The target was an ATP-binding protein.

Target sequence: MDARRARAHEYLAEELDAYAHWYVAPASSSGGHFLTLTLFAECGNAARAARGQTAEFLRGAGADDVVDDARLIVSELVGNVVNHAVPEPSLSRPDGSRRIDVEFKMWPKWLFIGVADEDSTPPLLPLGDTFSPDLLGPLSEAVLPDSGRGLLIVQRLAAAVWWTPKDGGGKTVWCRLDLDGASGGASS

Starting minibinder sequence: MSIFDKAAIKYAGKSEELQDDILFFKGNYDALKALGDINKDNLEELRSEIEDMLIEILEDFDS

Predicted structure:
């Protein structure tokens, strides 16, 4: 029995005692891996737990070189939901809890990270819907609201950032990271 | 017919995971197309990249 897994389960059980259940559904697809996490914003460790699961998943999938960037991206996106999301009325729960879904989909060359919330308000993407350092003119981090500061960091780390509305309300903010395919591809 | 619909038909019955991937790329492509009339420039490039990613994933499946 893996002692690391037992310690991770104990840690996750403490967070589940507060407000959330959480599940991990790793699977293979067409040469890829995926993971889906469900968190609740009112869980005091949501961003920390999401970062830990991010590192564990990516190291297990052989993507060690993007772990630090992906952890920072997840931290900013989950923190954005925790700090700013206002659910659609139809998605509100009697206890005030706010659901967060973090999704990882990985192919040999690409990692997609999606963070879904229950707030249909379009995200503030200071550099536009894709990365371009010169598109927005002279914006500084000092003038952005907190939600924009986090997304600016994400846009500087990711190869692409966009979002999609969800059926039934809410949205998902997506990032793509480009993977180094040299070790994940076929040998020369 | 879209490239996503053609792929779903051509690879029907080959892999449930591949069908899920096709639907994922189609969903993002369609959502970006709907948003593109509002924030146009970068969304078209991203949609084109999604098509190219699908093609590469299908080629890897066939290899």
């Amino acid at each position: 029995m893996d002692a690391r897994r037992a310690r991770a389960h104990e840690y996750l059980a403490e967070e589940l005692d507060a407000y959330a259940h959480w599940y991990v559904a790793p699977a293979s697809s067409s040469g890829g891996h995926f993971l889906t996490l469900t968190l609740f914003a009112e869980c005091g460790n949501a961003a920390r737990a999401a970062r830990g699961q991010t590192a564990e998943f990516l190291r297990g999938a052989g993507a060690d070189d993007v772990v630090d960037d992906a952890r920072l991206i997840v931290s900013e996106l989950v923190g954005n939901v925790v700090n700013h999301a206002v659910p659609e009325p139809s998605l509100s729960r009697p206890d005030g809890s706010r659901r967060i879904d973090v999704e990882f989909k990985m192919w040999p060359k690409w990692l997609f990270i999606g963070v879904a919330d229950e707030d249909s308000t379009p995200p503030l993407l200071p550099l536009g819907d894709t990365f371009s350092p010169d598109l927005l003119g002279p914006l500084s981090e000092a003038v952005l609201p907190d939600s924009g500061r986090g997304l600016l960091i994400v846009q500087r780390l990711a190869a692409a950032v966009w979002w999609t509305p969800k059926d039934g309300g809410g949205k998902t903010v997506w990032c793509r990271l480009d993977l180094d395919g040299a070790s994940g591809g076929a040998s020369s | 017919m879209s490239i996503f619909d053609k792929a779903a038909i051509k690879y029907a019955g080959k892999s449930e995971e591949l069908q899920d991937d096709i639907l994922f790329f189609k969903g993002n492509y369609d959502a970006l197309k709907a948003l593109g009339d509002i924030n146009k420039d970068n969304l078209e490039e991203l949609r084109s990249e999604i098509e190219d990613m699908l093609i590469e994933i299908l080629e890897d499946f066939d290899s």

Every structure and binding outcome here was computed, and none was measured.

## Mutant 1: Phe25Ile/Asn39His

Against the target, the binder's Phe25Ile/Asn39His form was predicted to perform far worse than the starting design. Phe25, on helix 2, had rested against target Trp107 and Phe112, while Asn39, in a loop, only grazed target Asp129. No reliable complex emerged. Isoleucine's branching near the backbone may have suited the aromatic patch poorly, but neither replacement was tested alone.

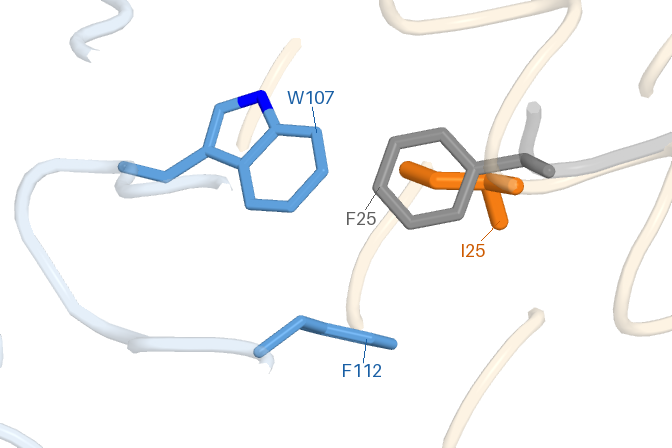
Phe25Ile is shown beside target Trp107 and Phe112, with the old side chain in gray, the new one in orange and target residues in blue. Here and below, any dashes link polar atoms that lie close in one sampled model; some don't hold up in repeat predictions, and the text doesn't count them.

## Mutant 2: Leu46Val

Binding-wise, the Leu46Val mutant was modelled as impaired relative to the start. Leu46, on helix 3, had lain against target Trp162, whereas valine met target Phe131. The binder shifted, and its Glu17 left target Ser28. Valine was probably too short to reach the tryptophan.

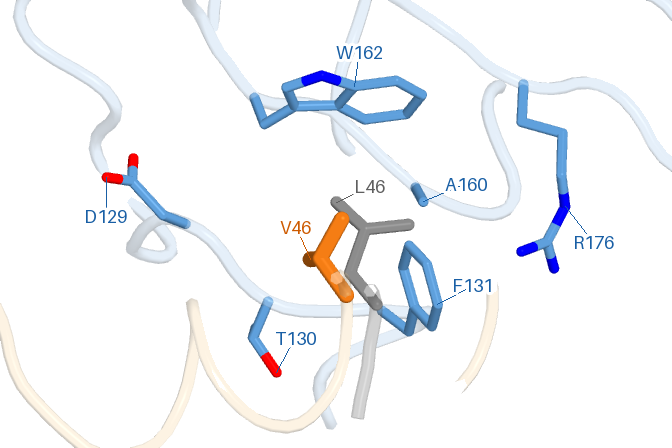
Leu46Val is shown with nearby target residues, including Phe131 and Trp162.

## Mutant 3: Phe24Leu/Asn28Thr

In the Phe24Leu/Asn28Thr mutant, predicted recognition of the target was far poorer than at the start. On helix 2, Phe24 had nestled among target Lys105, Trp107, Phe112 and Trp174, and Asn28 had hydrogen-bonded to target Trp162 and Trp174. The mutant could not be placed with confidence, which could reflect loss of the ring, the amide or both.

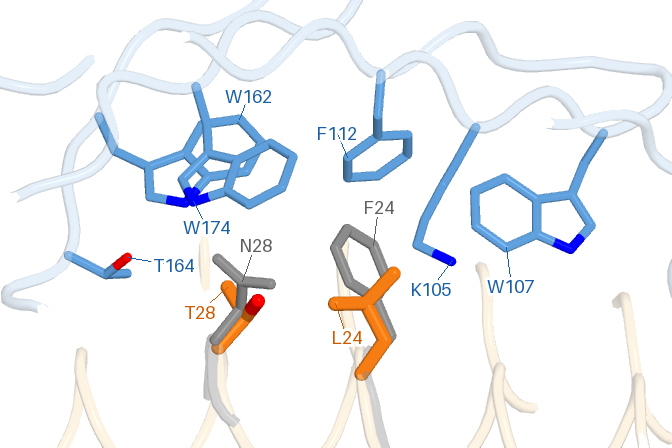
Phe24Leu/Asn28Thr is overlaid on the earlier pose, with target Lys105, Trp107, Phe112, Trp162 and Trp174.

## Mutant 4: Leu18Tyr/Asn28Pro

Leu18Tyr/Asn28Pro appeared to leave computed affinity far below that of the start. Binder Leu18 had made no lasting target contact, so suspicion fell on position 28, where proline would remove the hydrogen-bonding amide and could distort helix 2. With paired replacements and no dependable binding mode, that remained an inference.

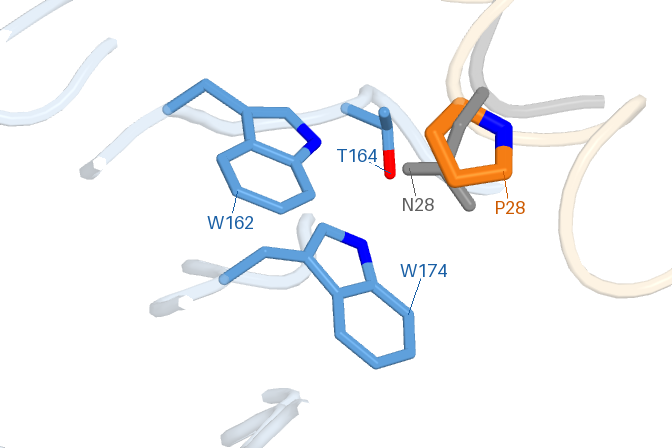
Asn28Pro is superimposed on the earlier pose near target Trp162, Thr164 and Trp174.

## Mutant 5: Glu17Lys/Phe24Asp

For Glu17Lys/Phe24Asp, predicted binding was far lower than for the start, and the binder's placement was uncertain. Lysine reversed the charge of a residue that had touched target Ser28. Aspartate seemed the likelier problem, since it put a small, charged group where a ring had filled a largely aromatic pocket.

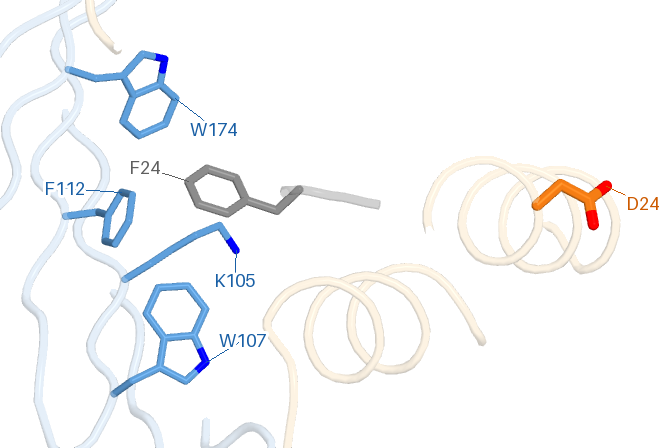
Phe24Asp is laid onto the earlier pose among target Lys105, Trp107, Phe112 and Trp174.

## Mutant 6: Phe25Leu

Against the target, the Phe25Leu form was predicted to perform on a par with the start, and it was not retained. Leucine kept the contact with target Phe112 but gave up target Trp107, and binder Glu17 lost target Ser28. An aromatic ring therefore seemed dispensable at position 25.

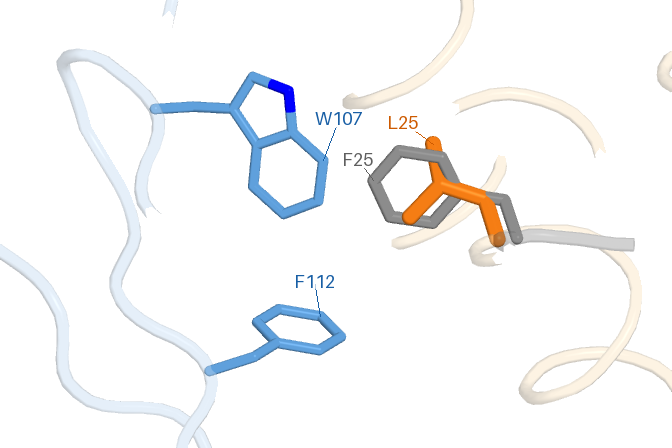
Phe25Leu is shown next to target Trp107 and Phe112.

## Mutant 7: Phe25Lys/Leu46Tyr

Modelled binding of the Phe25Lys/Leu46Tyr mutant was severely impaired compared with the start, and no convincing complex formed. Lysine would bring a charge against target Trp107 and Phe112, while tyrosine might crowd the space beside target Trp162. Either could have accounted for the loss.

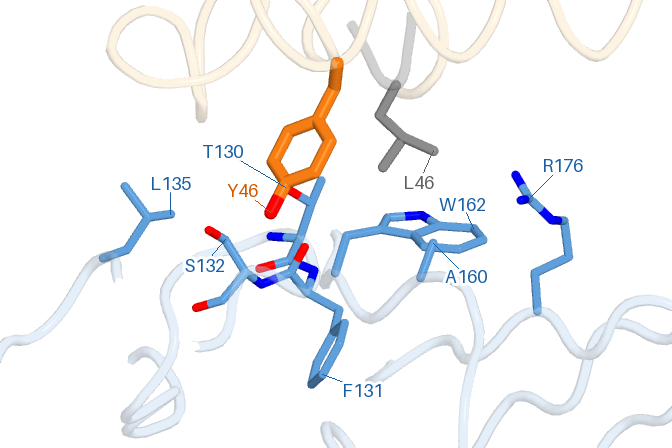
Leu46Tyr is overlaid on the earlier pose, with target residues including Phe131, Trp162 and Arg176.

## Mutant 8: Phe25Leu/Ile50Leu

In the Phe25Leu/Ile50Leu mutant, predicted recognition was better than at the start, making it the best design so far. Ile50, on helix 3, had lacked a consistent target contact, but Leu50 reached target Phe112. Leu25 touched target Trp107 and Phe112, as phenylalanine had, although binder Glu17 again left target Ser28.

Because Phe25Leu alone had been neutral, the gain pointed to Ile50Leu, at least alongside Leu25. Moving the branch farther from the backbone plausibly brought the side chain within reach of the target ring. Both replacements were carried forward.

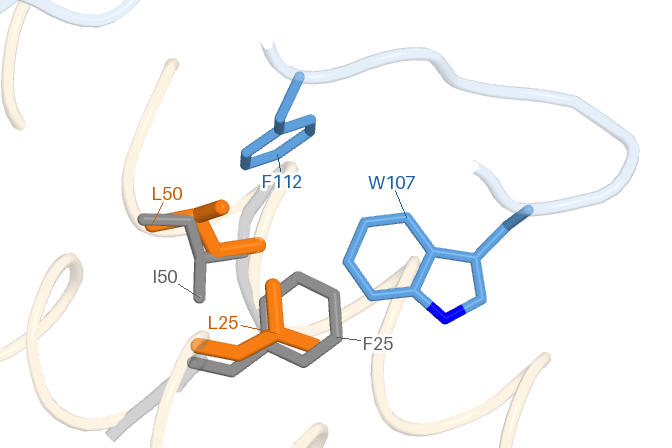
Phe25Leu/Ile50Leu is shown with target Trp107 and Phe112.

## Mutant 9: Phe24His/Asn39Ser

Phe24His/Asn39Ser appeared to leave predicted affinity far below that of mutant 8, with no trustworthy pose. Binder Asn39 had made no stable target contact in that design, so position 24 was the likelier cause. Histidine is aromatic, but its smaller, more polar ring may have filled the pocket poorly.

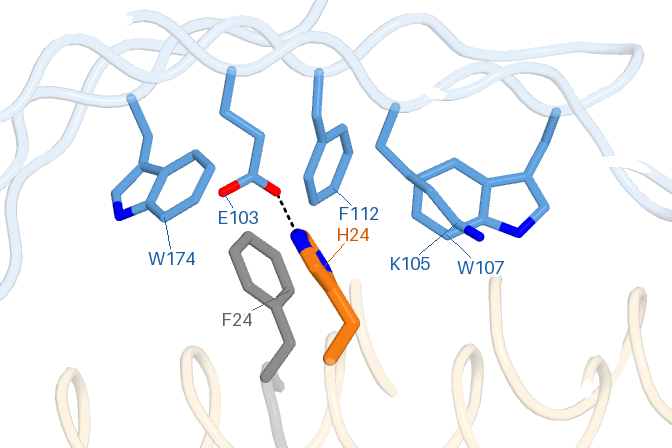
Phe24His is shown among target Glu103, Lys105, Trp107, Phe112 and Trp174.

## Mutant 10: Asn28Val/Glu56Ala

For Asn28Val/Glu56Ala, computed binding was far lower than for the best design so far. The binder adopted a different pose, with Val28 against target Phe112 and Trp162 but without asparagine's hydrogen bonds. On helix 3, Ala56 lost glutamate's salt bridge to target Lys109 and its contact with target Trp110. These polar links may have helped orient the binder, though their separate contributions were unresolved.

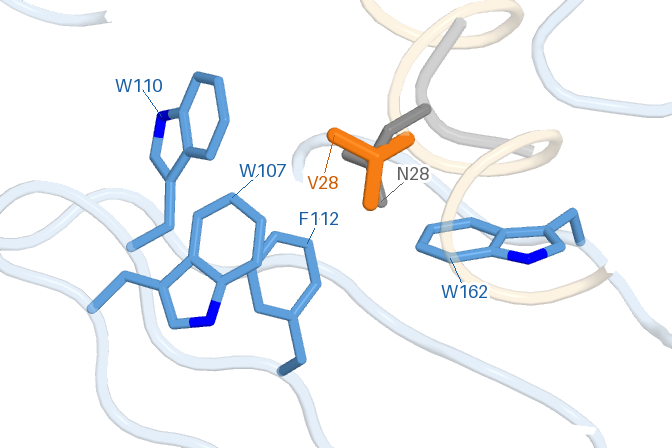
Asn28Val is shown with the old binder laid onto the new pose, near target Trp107, Trp110, Phe112 and Trp162.

## Mutant 11: Leu46Val

Against the target, the Leu46Val form of mutant 8 was predicted to perform far worse than its parent. Valine lost target Trp162 and found no steady substitute. As the binder shifted, its Leu35 gained target Pro165, but its Leu25 and Leu50 left target Phe112 and its Met53 left target Trp107. Together with mutant 2, this suggested that leucine's reach helped seat the wider interface.

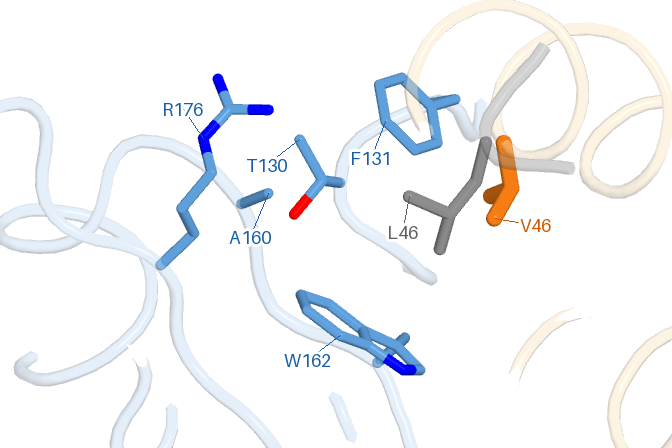
Leu46Val is shown near target Phe131, Ala160, Trp162 and Arg176.

## Mutant 12: Asn28Trp

Binding-wise, the Asn28Trp mutant was modelled as greatly impaired relative to the best design so far, and it had no well-defined position on the target. This single replacement isolated the sensitivity of position 28. Tryptophan was probably too bulky and unable to reproduce the amide's hydrogen bonds to target Trp162 and Trp174.

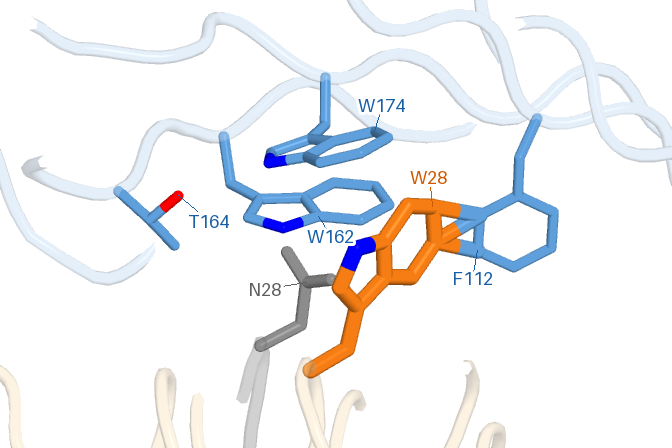
Asn28Trp is shown with target Phe112, Trp162, Thr164 and Trp174.

## Mutant 13: Leu43Asn

In the Leu43Asn mutant, predicted recognition was better than in mutant 8, and the replacement was carried forward. Leu43, on helix 3, had only brushed target Asp129, and asparagine made no persistent target contact. A polar residue may have suited this peripheral site, but the contacts did not explain the gain.

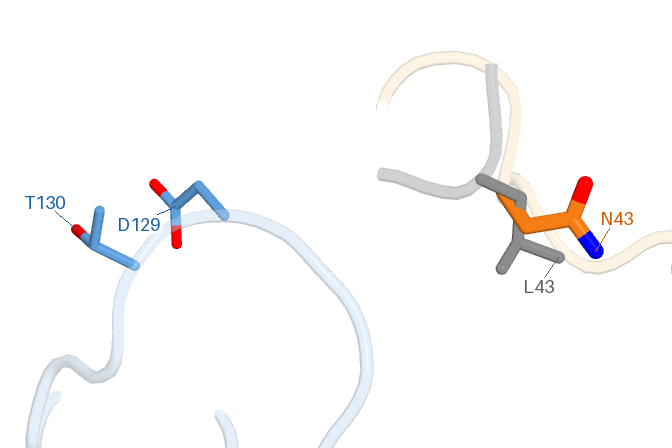
Leu43Asn is shown beside target Asp129 and Thr130.

## Mutant 14: Phe24Ile/Asp41Lys

Phe24Ile/Asp41Lys seemed to leave computed affinity far below that of mutant 13. Ile24 retained target Lys105 and Phe112 but lost target Trp107 and Trp174, while binder position 41 had no steady target contact before or after. The pose shifted, bringing binder Leu25 onto target Trp107 and binder Asn42 onto target Asp129. Those additions did not compensate, suggesting that position 24 needed a broad ring as well as hydrophobicity.

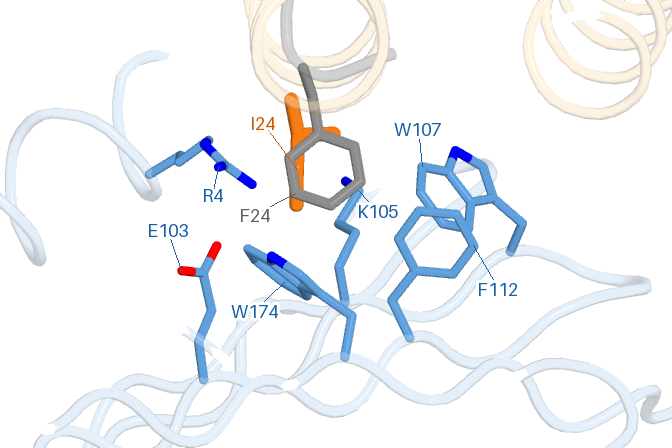
Phe24Ile is shown with target residues including Lys105, Trp107, Phe112 and Trp174.

## Mutant 15: Leu35Trp/Glu45Asp

For Leu35Trp/Glu45Asp, predicted binding held steady, so mutant 13 remained the best design so far. On helix 2, Trp35 kept leucine's contact with target Trp163, exchanged target Pro165 for Pro122 and hydrogen-bonded to target Asp129. Neither acid at binder position 45 engaged the target consistently. The larger ring was apparently accommodated, with no net benefit in this pairing.

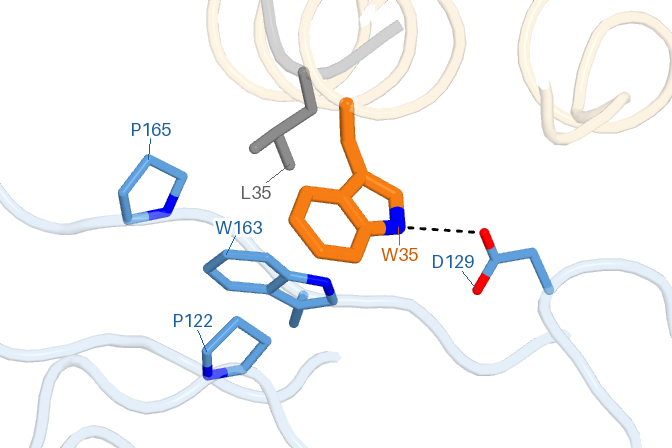
Leu35Trp is shown among target Pro122, Asp129, Trp163 and Pro165.

## Mutant 16: Glu45Arg/Met53Ile

Against the target, the Glu45Arg/Met53Ile form was predicted to perform better than mutant 13, and both helix 3 replacements were kept. Arg45 made a new, glancing contact with target Phe131. Ile53 retained methionine's packing against target Trp110 and Phe112 but lost target Trp107. The pose shifted, and binder Leu25 moved from target Phe112 to Trp107. The hydrophobic side chains may have shared the aromatic surface more favorably, but neither replacement could be credited alone.

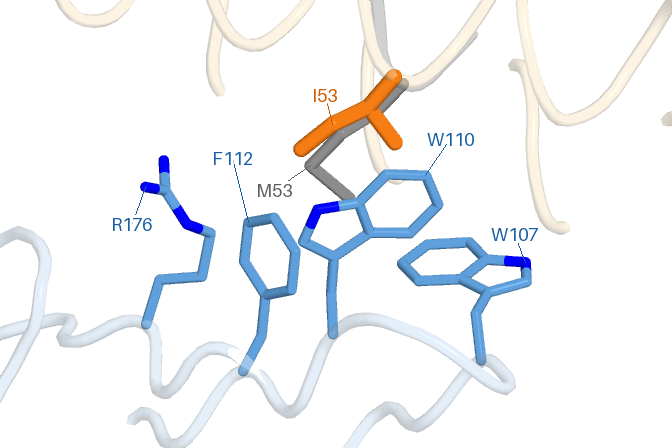
Met53Ile is shown with target Trp107, Trp110, Phe112 and Arg176.

## The resulting design

The best design overall was mutant 16, which carried Phe25Leu/Leu43Asn/Glu45Arg/Ile50Leu/Met53Ile. It had a confidently modelled interface and was predicted to bind far better than the start.

Final sequence: MSIFDKAAIKYAGKSEELQDDILFLKGNYDALKALGDINKDNNERLRSELEDILIEILEDFDS

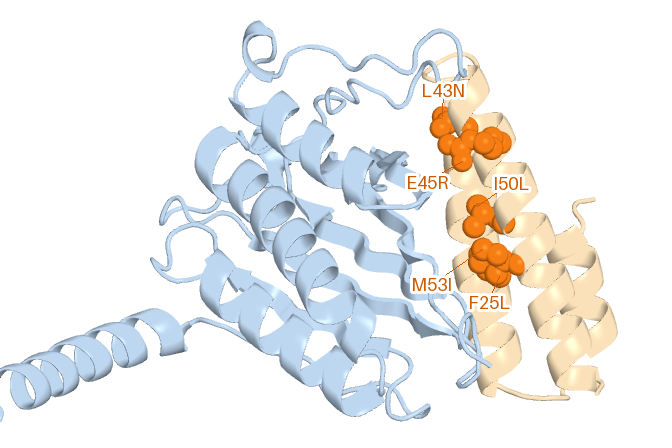
The whole final complex is shown with the target in pale blue, the binder in pale orange and side chains differing from the start as orange spheres.

## What the predictions favored

The predictions favored a binder whose helices 2 and 3 covered the aromatic residues on the target's strands. Its core was Phe24, a broad nonpolar ring among target Lys105, Trp107, Phe112 and Trp174; Asn28, a compact amide hydrogen-bonded to target Trp162 and Trp174; and Leu46, long enough to reach target Trp162. Every mutant altering these positions fared worse, although Phe24 was never replaced alone.

Around that core, the favored design used aliphatic side chains, with binder Leu25 and Ile57 on target Trp107, binder Leu50 on target Phe112, and binder Ile53 on target Trp110 and Phe112. Binder Asp21, Glu49 and Glu56 formed salt bridges to target Lys105, Arg176 and Lys109, respectively, though their individual value was untested. Binder positions 35, 43 and 45 allowed more variety, with asparagine preferred to leucine at 43.

The predictions argued most directly against shortening binder Leu46 to valine or enlarging Asn28 to tryptophan. Paired replacements also cautioned against smaller or more polar residues at 24, any other loss of the amide at 28, isoleucine or lysine at 25, and tyrosine at 46.